Side-chain changes in a minibinder against a bacterial (p)ppGpp enzyme

The target is a bifunctional (p)ppGpp synthetase/guanosine-3',5'-bis(diphosphate) 3'-pyrophosphohydrolase from Actinomycetota, possibly a single domain of it. The site is a helical surface where alanines and a leucine lie among charged side chains.

Target sequence: MENATRAEPNTDATRSAEALAFARRAHAGQRRKQTGEDFVEHPIAVARLLGDAGYGGDLVVAAYLHDAVEKGPVGIDEVRSRFGEHVADVVGALTEDHSLPGYAERKRALRRQVLAAGEDPVLIYAADRVTNLRDWRRAEPGRRPAIAESLGTTLQERLELWAEDLQELTRHRAELPFLAEIELDLRELRSQAGAGAGAGSP

Starting minibinder, 71 residues: SESDEDRELLEDFVDYVLDRLYERGGDSEENQERIEYIEALMEIAEYNGNYDEAMKILIEFYRKLDADDQD

Modelled complex:
Amino acid sequence: MENATRAEPNTDATRSAEALAFARRAHAGQRRKQTGEDFVEHPIAVARLLGDAGYGGDLVVAAYLHDAVEKGPVGIDEVRSRFGEHVADVVGALTEDHSLPGYAERKRALRRQVLAAGEDPVLIYAADRVTNLRDWRRAEPGRRPAIAESLGTTLQERLELWAEDLQELTRHRAELPFLAEIELDLRELRSQAGAGAGAGSP
Amino acid sequence: SESDEDRELLEDFVDYVLDRLYERGGDSEENQERIEYIEALMEIAEYNGNYDEAMKILIEFYRKLDADDQD
Repeated sequence: MENATRAEPNTDATRSAEALAFARRAHAGQRRKQTGEDFVEHPIAVARLLGDAGYGGDLVVAAYLHDAVEKGPVGIDEVRSRFGEHVADVVGALTEDHSLPGYAERKRALRRQVLAAGEDPVLIYAADRVTNLRDWRRAEPGRRPAIAESLGTTLQERLELWAEDLQELTRHRAELPFLAEIELDLRELRSQAGAGAGAGSP
Repeated sequence: SESDEDRELLEDFVDYVLDRLYERGGDSEENQERIEYIEALMEIAEYNGNYDEAMKILIEFYRKLDADDQD
């Protein structure tokens, strides 16, 4: 992979602007169920989280694009043509296998795929977990079970999958960025779900 | 401040370039992609504060755009 960060600073900004514009087109009309915001705000937040941590180049470009094949009308070949082989490889590694029939099965298969694919997919996956957990924390606690059902799962199943994410990312590399943020947000969501579980007896 | 001045300069030049694009082709798909790119460049600059970098990119973009008008 060619590194252009120090040799040509304007190259990163140009490619990031191209990726952002592409992501806005790819996600046009899509919404986040947790917040009601435009879907594209999610990959933007992931890209910004990585940029704020000091990352750049293909990693930030791929972060903007990481859901474009998953959620949009875009094929991987278009990503490769516009943004290059490495960006396409990273986006592909972050794309779910929809031939698998179950929600949890798809999520676990994606995690295994990401962990086997190299450090760039792992970094985006971890940043994605932070952004995803933050969106859930913004949703009203009492509405979270219904939101989970609208996504085809349960809140308990989501919490279990996030706990597995934290455990497996930590096992992969204990000093991986974003782990503390994932742990904090997950702990808070679990605490709120546990408080609600003790509230009522039919 | 110097950052506020750089932002204002970039905004003014963005407006100028966008006006030129609307004059060229208005609603064409090519112009829409150019507009979206310029808007994304501004959005990134507003987030990270790198207005001078964005200005250099936009100047080069406009020079290429102006050269293409010679056809």

All structures described here, and all gains, losses and neutral effects, are computational estimates rather than measurements. Each mutant carries changes to the binder and is compared with the template, the best design up to that point.

The first mutant is p.Tyr37Phe + p.Leu65Val. Tyr37, in binder helix 2, rests on target Ala17 and Glu18, while Leu65 in helix 3 has no persistent contact. Carrying both, the binder is improved in predicted binding and becomes the template. Phe37 also reaches target Thr14, so a less polar ring may fit better, although neither change is tested alone.

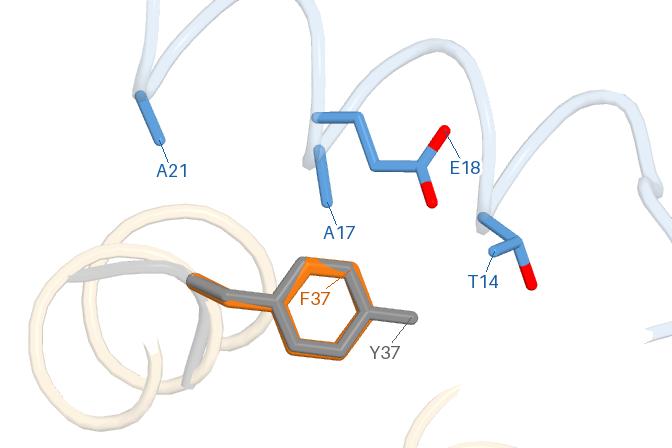
The p.Tyr37Phe change, with the old side chain gray, the new one orange, and target Thr14, Ala17, Glu18 and Ala21 blue. Only one of the repeated predictions is pictured each time, with dashes for its possible hydrogen bonds; the text goes by what most predictions agree on, which may be fewer bonds.

In p.Glu36Arg + p.Ala40Arg, helix 2 exchanges a glutamate paired with target Arg25 and an alanine lying against target Ala17, Leu20 and Ala21. The modelled association deteriorates sharply. No reliable binding arrangement emerges, plausibly because Arg36 meets a like charge and Arg40 lacks room.

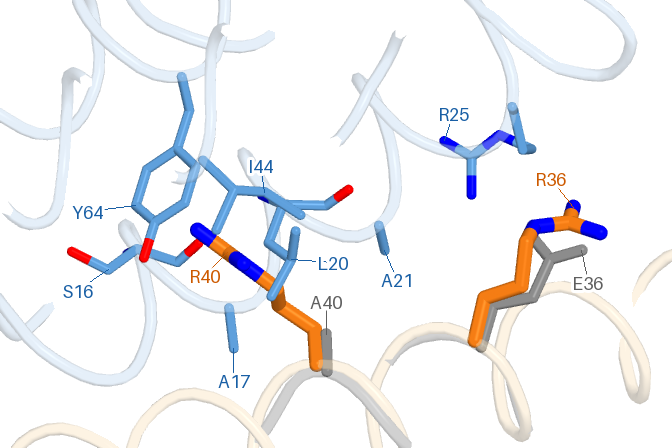
The p.Glu36Arg + p.Ala40Arg mutant on the template's pose, with target Ala17, Leu20, Ala21 and Arg25.

The mutant p.Ala40Tyr + p.Ile44Val alters that alanine and binder Ile44, which sits one turn along against target Ser16, Ala17 and Leu20. In the calculation, the pair renders the binder far less sticky. Its placement is uncertain; tyrosine may crowd the target helix while valine underfills the neighbouring space.

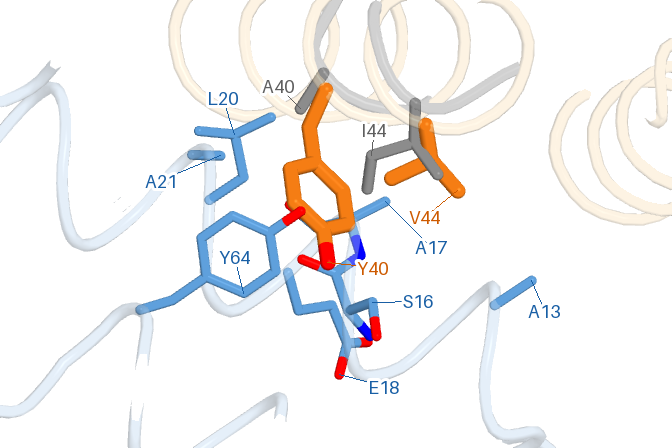
The p.Ala40Tyr + p.Ile44Val mutant on the template's pose, with target Ser16, Ala17, Leu20 and Ala21.

With p.Phe37His + p.Ile44Met, two hydrophobic residues that share target Ala17 are replaced. This is predicted to leave a much poorer binder. No dependable complex is obtained, but a polar ring and a flexible chain might both cover the alanine less snugly.

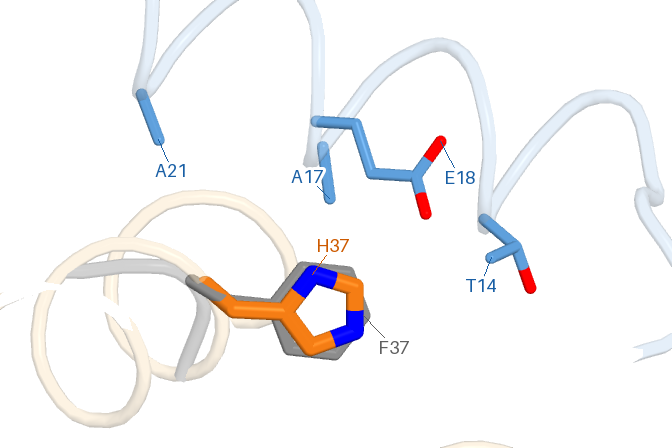
The p.Phe37His change on the template's pose, with target Thr14, Ala17 and Glu18.

The mutant p.Phe37Gln + p.Glu43Gln replaces the same ring and Glu43 of helix 2, which touches target Leu20 and forms salt bridges with target Arg24 and Arg48. It is expected to bind far less tightly. Its position is unresolved, perhaps because glutamine supplies neither an aromatic face nor a negative charge.

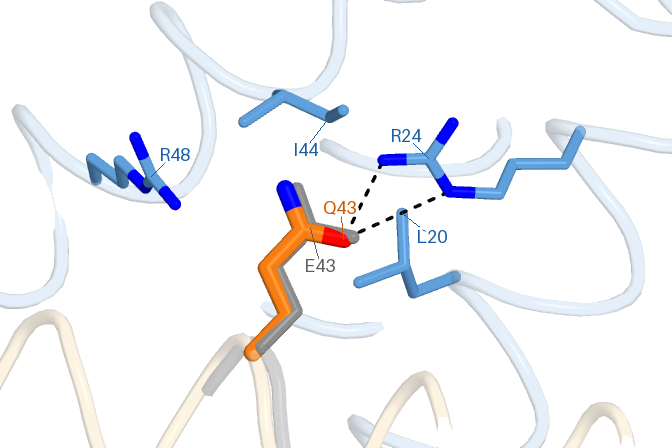
The p.Glu43Gln change beside target Leu20, Arg24 and Arg48.

In p.Glu43Ala + p.Ile57Val, the arginine-bridging glutamate is shortened along with Ile57, a helix 3 residue resting on target Ala13. Relative to the template, computed binding is severely impaired. Ala43 only grazes the former partners, and Val57 shifts to target Asn10 and Thr14. The missing salt bridges are the likelier cause.

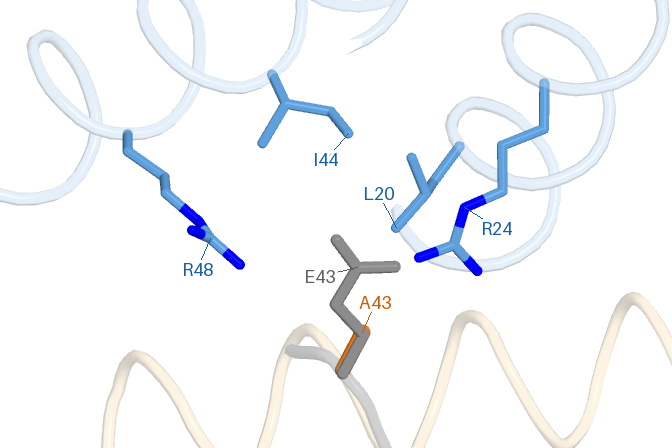
The p.Glu43Ala change beside target Leu20, Arg24 and Arg48.

The mutant p.Phe37Met + p.Ile44Gln returns to the residues flanking target Ala17. Its predicted association weakens greatly. Met37 loses target Thr14, while Gln44 gives up target Leu20 and hydrogen-bonds to target Ser16 and the backbone of Ala13 and Ala17. These bonds apparently do not repay the lost nonpolar packing.

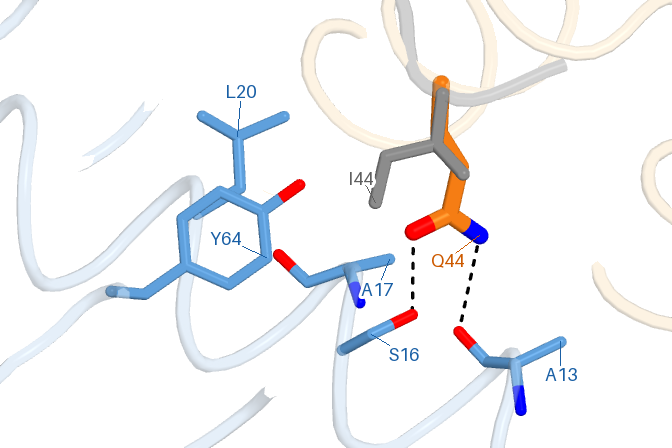
The p.Ile44Gln change among target Ala13, Ser16, Ala17 and Leu20.

In p.Glu36Asp + p.Tyr51Phe, the partner of target Arg25 is shortened, and Tyr51 of helix 3, which has no lasting target contact, sheds its hydroxyl. The pair renders the modelled binder stickier, and this mutant becomes the template. Asp36 keeps the salt bridge without the accompanying packing, and Phe51 stays off the target, so the contacts do not explain the gain.

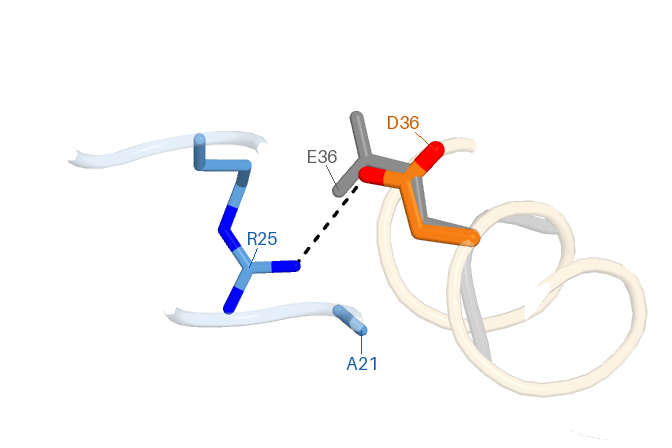
The p.Glu36Asp change beside target Ala21 and Arg25.

The mutant p.Phe37Lys + p.Tyr47Phe alters the ring over target Ala17 and Tyr47 of helix 2, which lies against target Arg48 and hydrogen-bonds to target Asp52. It is predicted to be a far poorer binder. Lys37 retains only target Glu18, and Phe47 meets target Ile44 and Arg48 but loses Asp52. The bridge from binder Glu43 to target Arg48 and the helix 3 contacts with target Ala13 also vanish, suggesting a widespread disturbance.

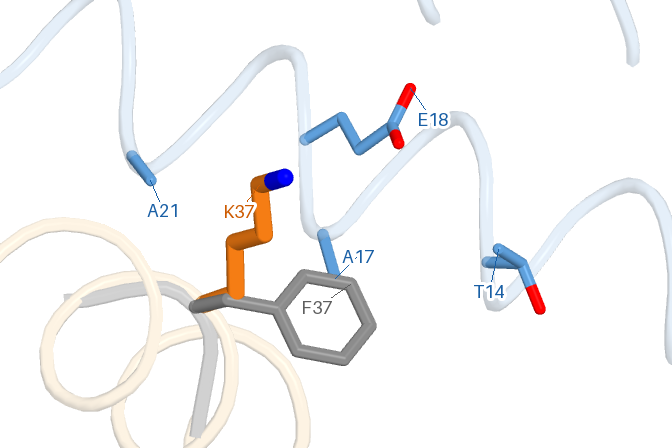
The p.Phe37Lys change beside target Thr14, Ala17 and Glu18.

In p.Ile44Tyr + p.Glu53Tyr, rings replace the isoleucine on target Leu20 and Glu53 of helix 3, which touches target Ala13 and hydrogen-bonds to the backbone of target Asn10. The binder is computed to hold much less tightly. Tyr53 keeps those contacts and adds target Pro9, whereas Tyr44 meets only target Ala13 and Ser16. Its departure from target Ala17 and Leu20 probably matters more.

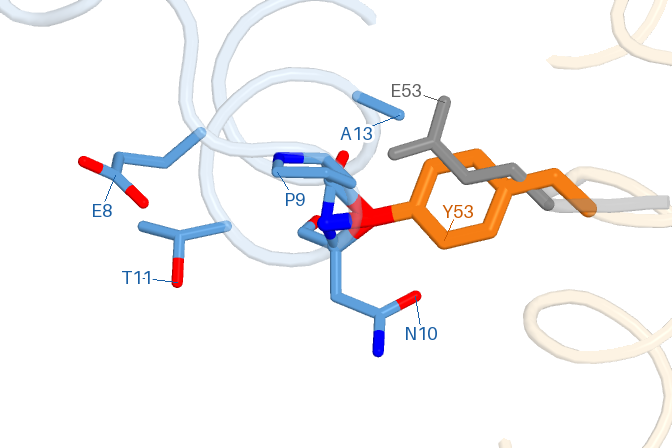
The p.Glu53Tyr change beside target Pro9, Asn10 and Ala13.

The mutant p.Asp36Ser + p.Ile57Leu changes the acid paired with target Arg25 and the isoleucine now touching target Asn10 and Ala13. Carrying these, the binder is greatly impaired in predicted binding. Leu57 keeps both neighbours but Ser36 hardly reaches the target, which points to the lost salt bridge without isolating it.

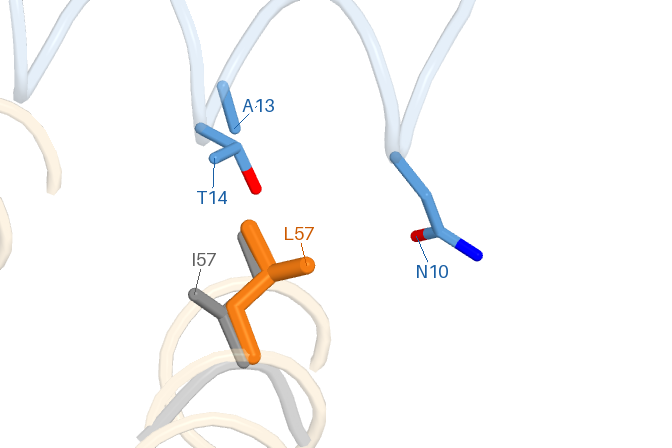
The p.Ile57Leu change beside target Asn10, Ala13 and Thr14.

The mutant p.Arg20Tyr + p.Ile44Leu combines a helix 1 position lacking stable contact with the isoleucine on target Ser16, Ala17 and Leu20. The modelled association seems to hold, and the template is retained. Leu44 only brushes the target, so its contacts do not explain the tolerance, though similar size and hydrophobicity might.

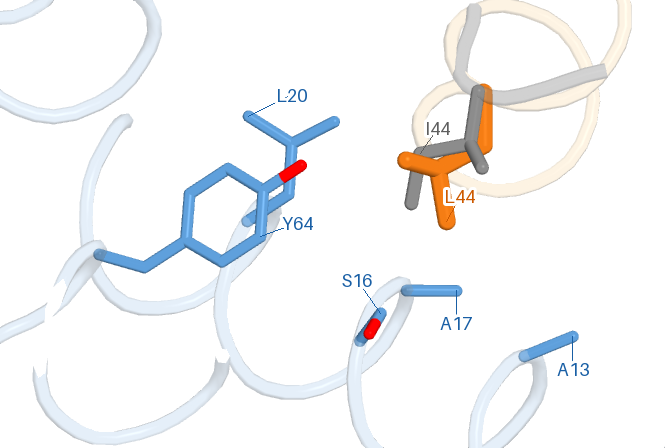
The p.Ile44Leu change among target Ala13, Ser16, Ala17, Leu20 and Tyr64.

In p.Glu8Arg + p.Gln70Ala, neither original residue, in helices 1 and 3 respectively, consistently touches the target. The pair leaves the binder about as sticky in the calculation and is not carried forward. Both new residues remain outside the interface. Binder Glu53 loses its hydrogen bond to target Asn10, suggesting that this bond is dispensable.

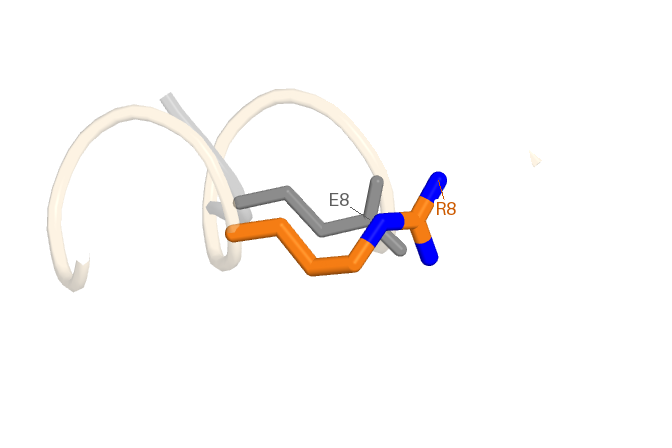
The p.Glu8Arg change, with no target residue near enough to draw.

The mutant p.Leu9Ala + p.Ile57Val trims a helix 1 leucine without regular contact and the isoleucine on target Asn10 and Ala13. The prediction is an essentially unchanged binder, and the template stays. Ala9 remains uninvolved, Val57 moves to target Thr14, and binder Glu53 again loses its hydrogen bond. Tolerance of valine here suggests that p.Glu43Ala drives the loss in the earlier pairing.

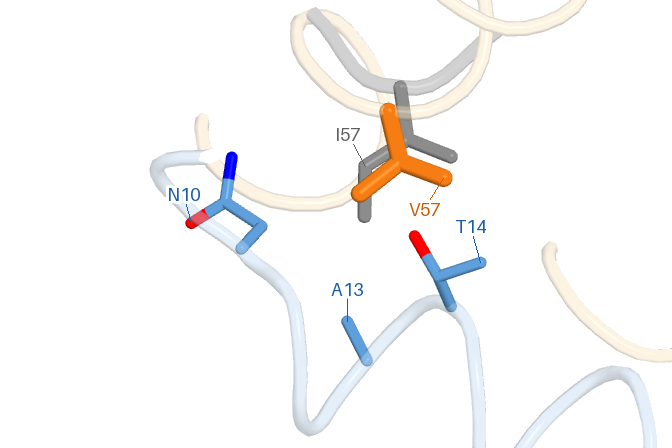
The p.Ile57Val change beside target Asn10, Ala13 and Thr14.

With p.Ala40Trp + p.Tyr47Gln, the changes fall on the alanine facing target Ala17, Leu20 and Ala21 and the tyrosine bonded to target Asp52. Binding is expected to be far looser. The binder cannot be placed reliably, consistent with another bulky residue failing to fit at position 40, although the missing tyrosine may contribute.

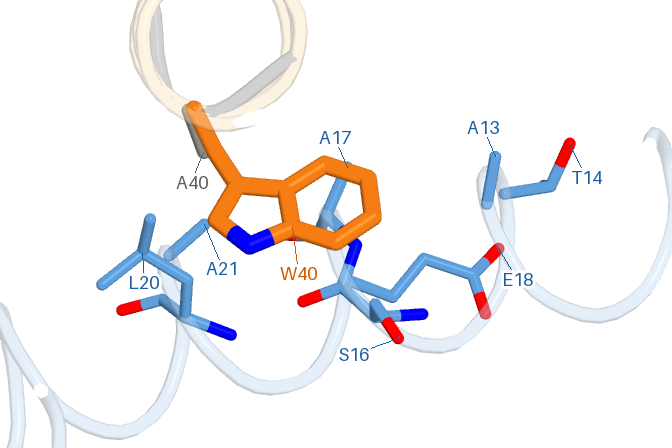
The p.Ala40Trp change on the template's pose, with target Ala17, Leu20 and Ala21.

The mutant p.Tyr47Gln + p.Ile57Ser replaces that tyrosine and the isoleucine over target Ala13. Its computed binding is heavily impaired. Gln47 touches target Arg48 but misses Asp52, and Ser57 hydrogen-bonds to target Thr14. Binder Leu41 gains target Ala13, while binder Glu43 loses its bridge to target Arg48. The smaller polar residues presumably cannot replace the original packing.

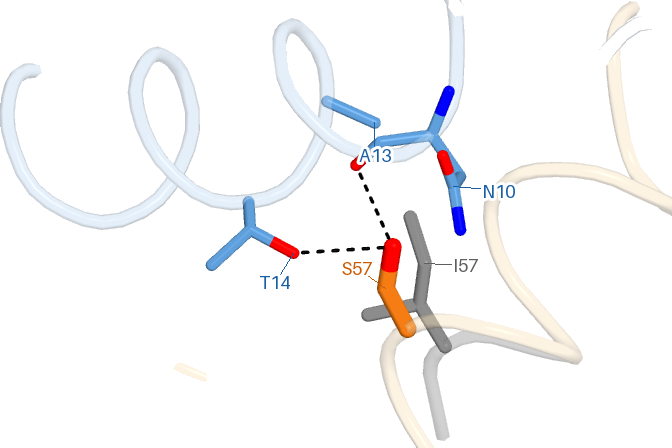
The p.Ile57Ser change beside target Asn10, Ala13 and Thr14.

In p.Tyr47Leu + p.Glu53Lys, the original residues contact target Arg48 and Asp52, and target Asn10 and Ala13, respectively. The predicted association deteriorates markedly. Both replacements make only glancing contact, and binder Glu43 again parts from target Arg48, suggesting that the tyrosine helps hold this arginine in place.

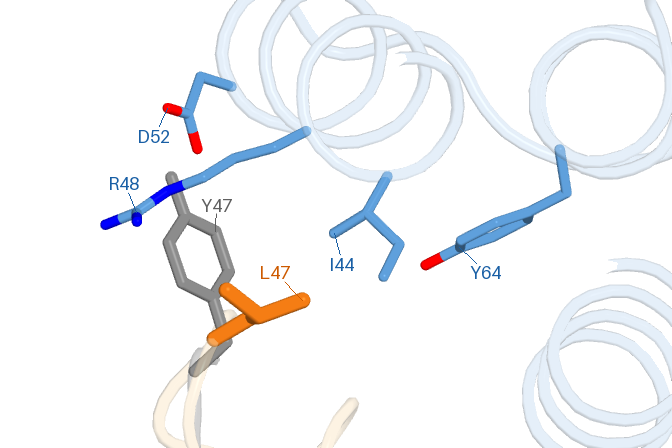
The p.Tyr47Leu change beside target Ile44, Arg48, Asp52 and Tyr64.

The mutant p.Glu43Lys + p.Glu53Thr reverses the charge facing target Arg24 and Arg48 and shortens the residue beside target Asn10 and Ala13. It renders the modelled binder far less sticky. No trustworthy arrangement is found, and repulsion between the lysine and the arginines is a plausible reason.

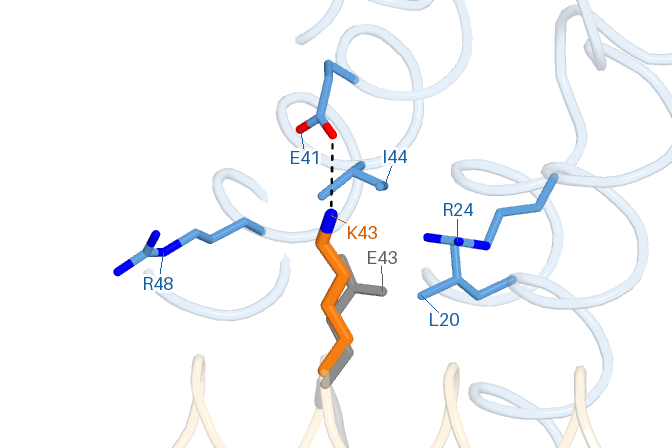
The p.Glu43Lys change beside target Leu20, Arg24 and Arg48.

The best design overall carries p.Glu36Asp + p.Tyr37Phe + p.Tyr51Phe + p.Leu65Val. It is predicted to bind better than the starting design, through a confidently modelled interface.

Final sequence: SESDEDRELLEDFVDYVLDRLYERGGDSEENQERIDFIEALMEIAEYNGNFDEAMKILIEFYRKVDADDQD

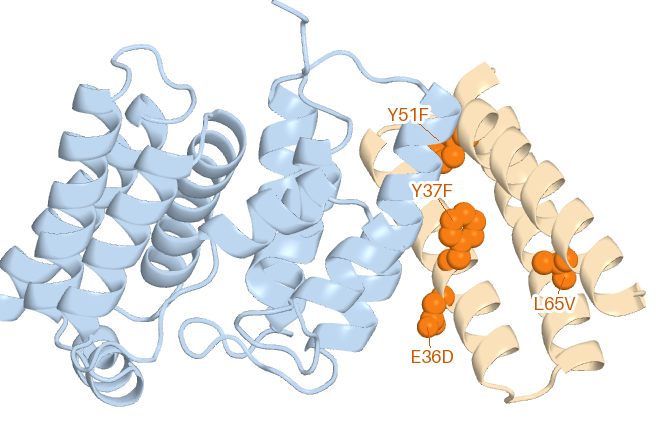
The final complex, with the target pale blue, the binder pale orange and the side chains that differ from the start as orange spheres.

The predictions favor a binder whose helix 2 lays a closely fitted nonpolar face across target Ala17 and Leu20. On the binder, this means phenylalanine at 37, a small alanine at 40, leucine at 41 (never varied), and isoleucine or leucine at 44. Around that core they favor an acid at 36 for target Arg25, glutamate at 43 for target Arg24 and Arg48, and tyrosine at 47 for target Arg48 and Asp52. In helix 3, binder Glu53 and Ile57 cover target Asn10 and Ala13, with valine tolerated at 57.

They disfavor bulk at binder position 40, polar or flexible replacements at 37, glutamine or tyrosine at 44, loss of the negative charge at 36 or 43, and removal of the phenol at 47. Because every mutant carries paired changes, these preferences for individual positions remain inferences.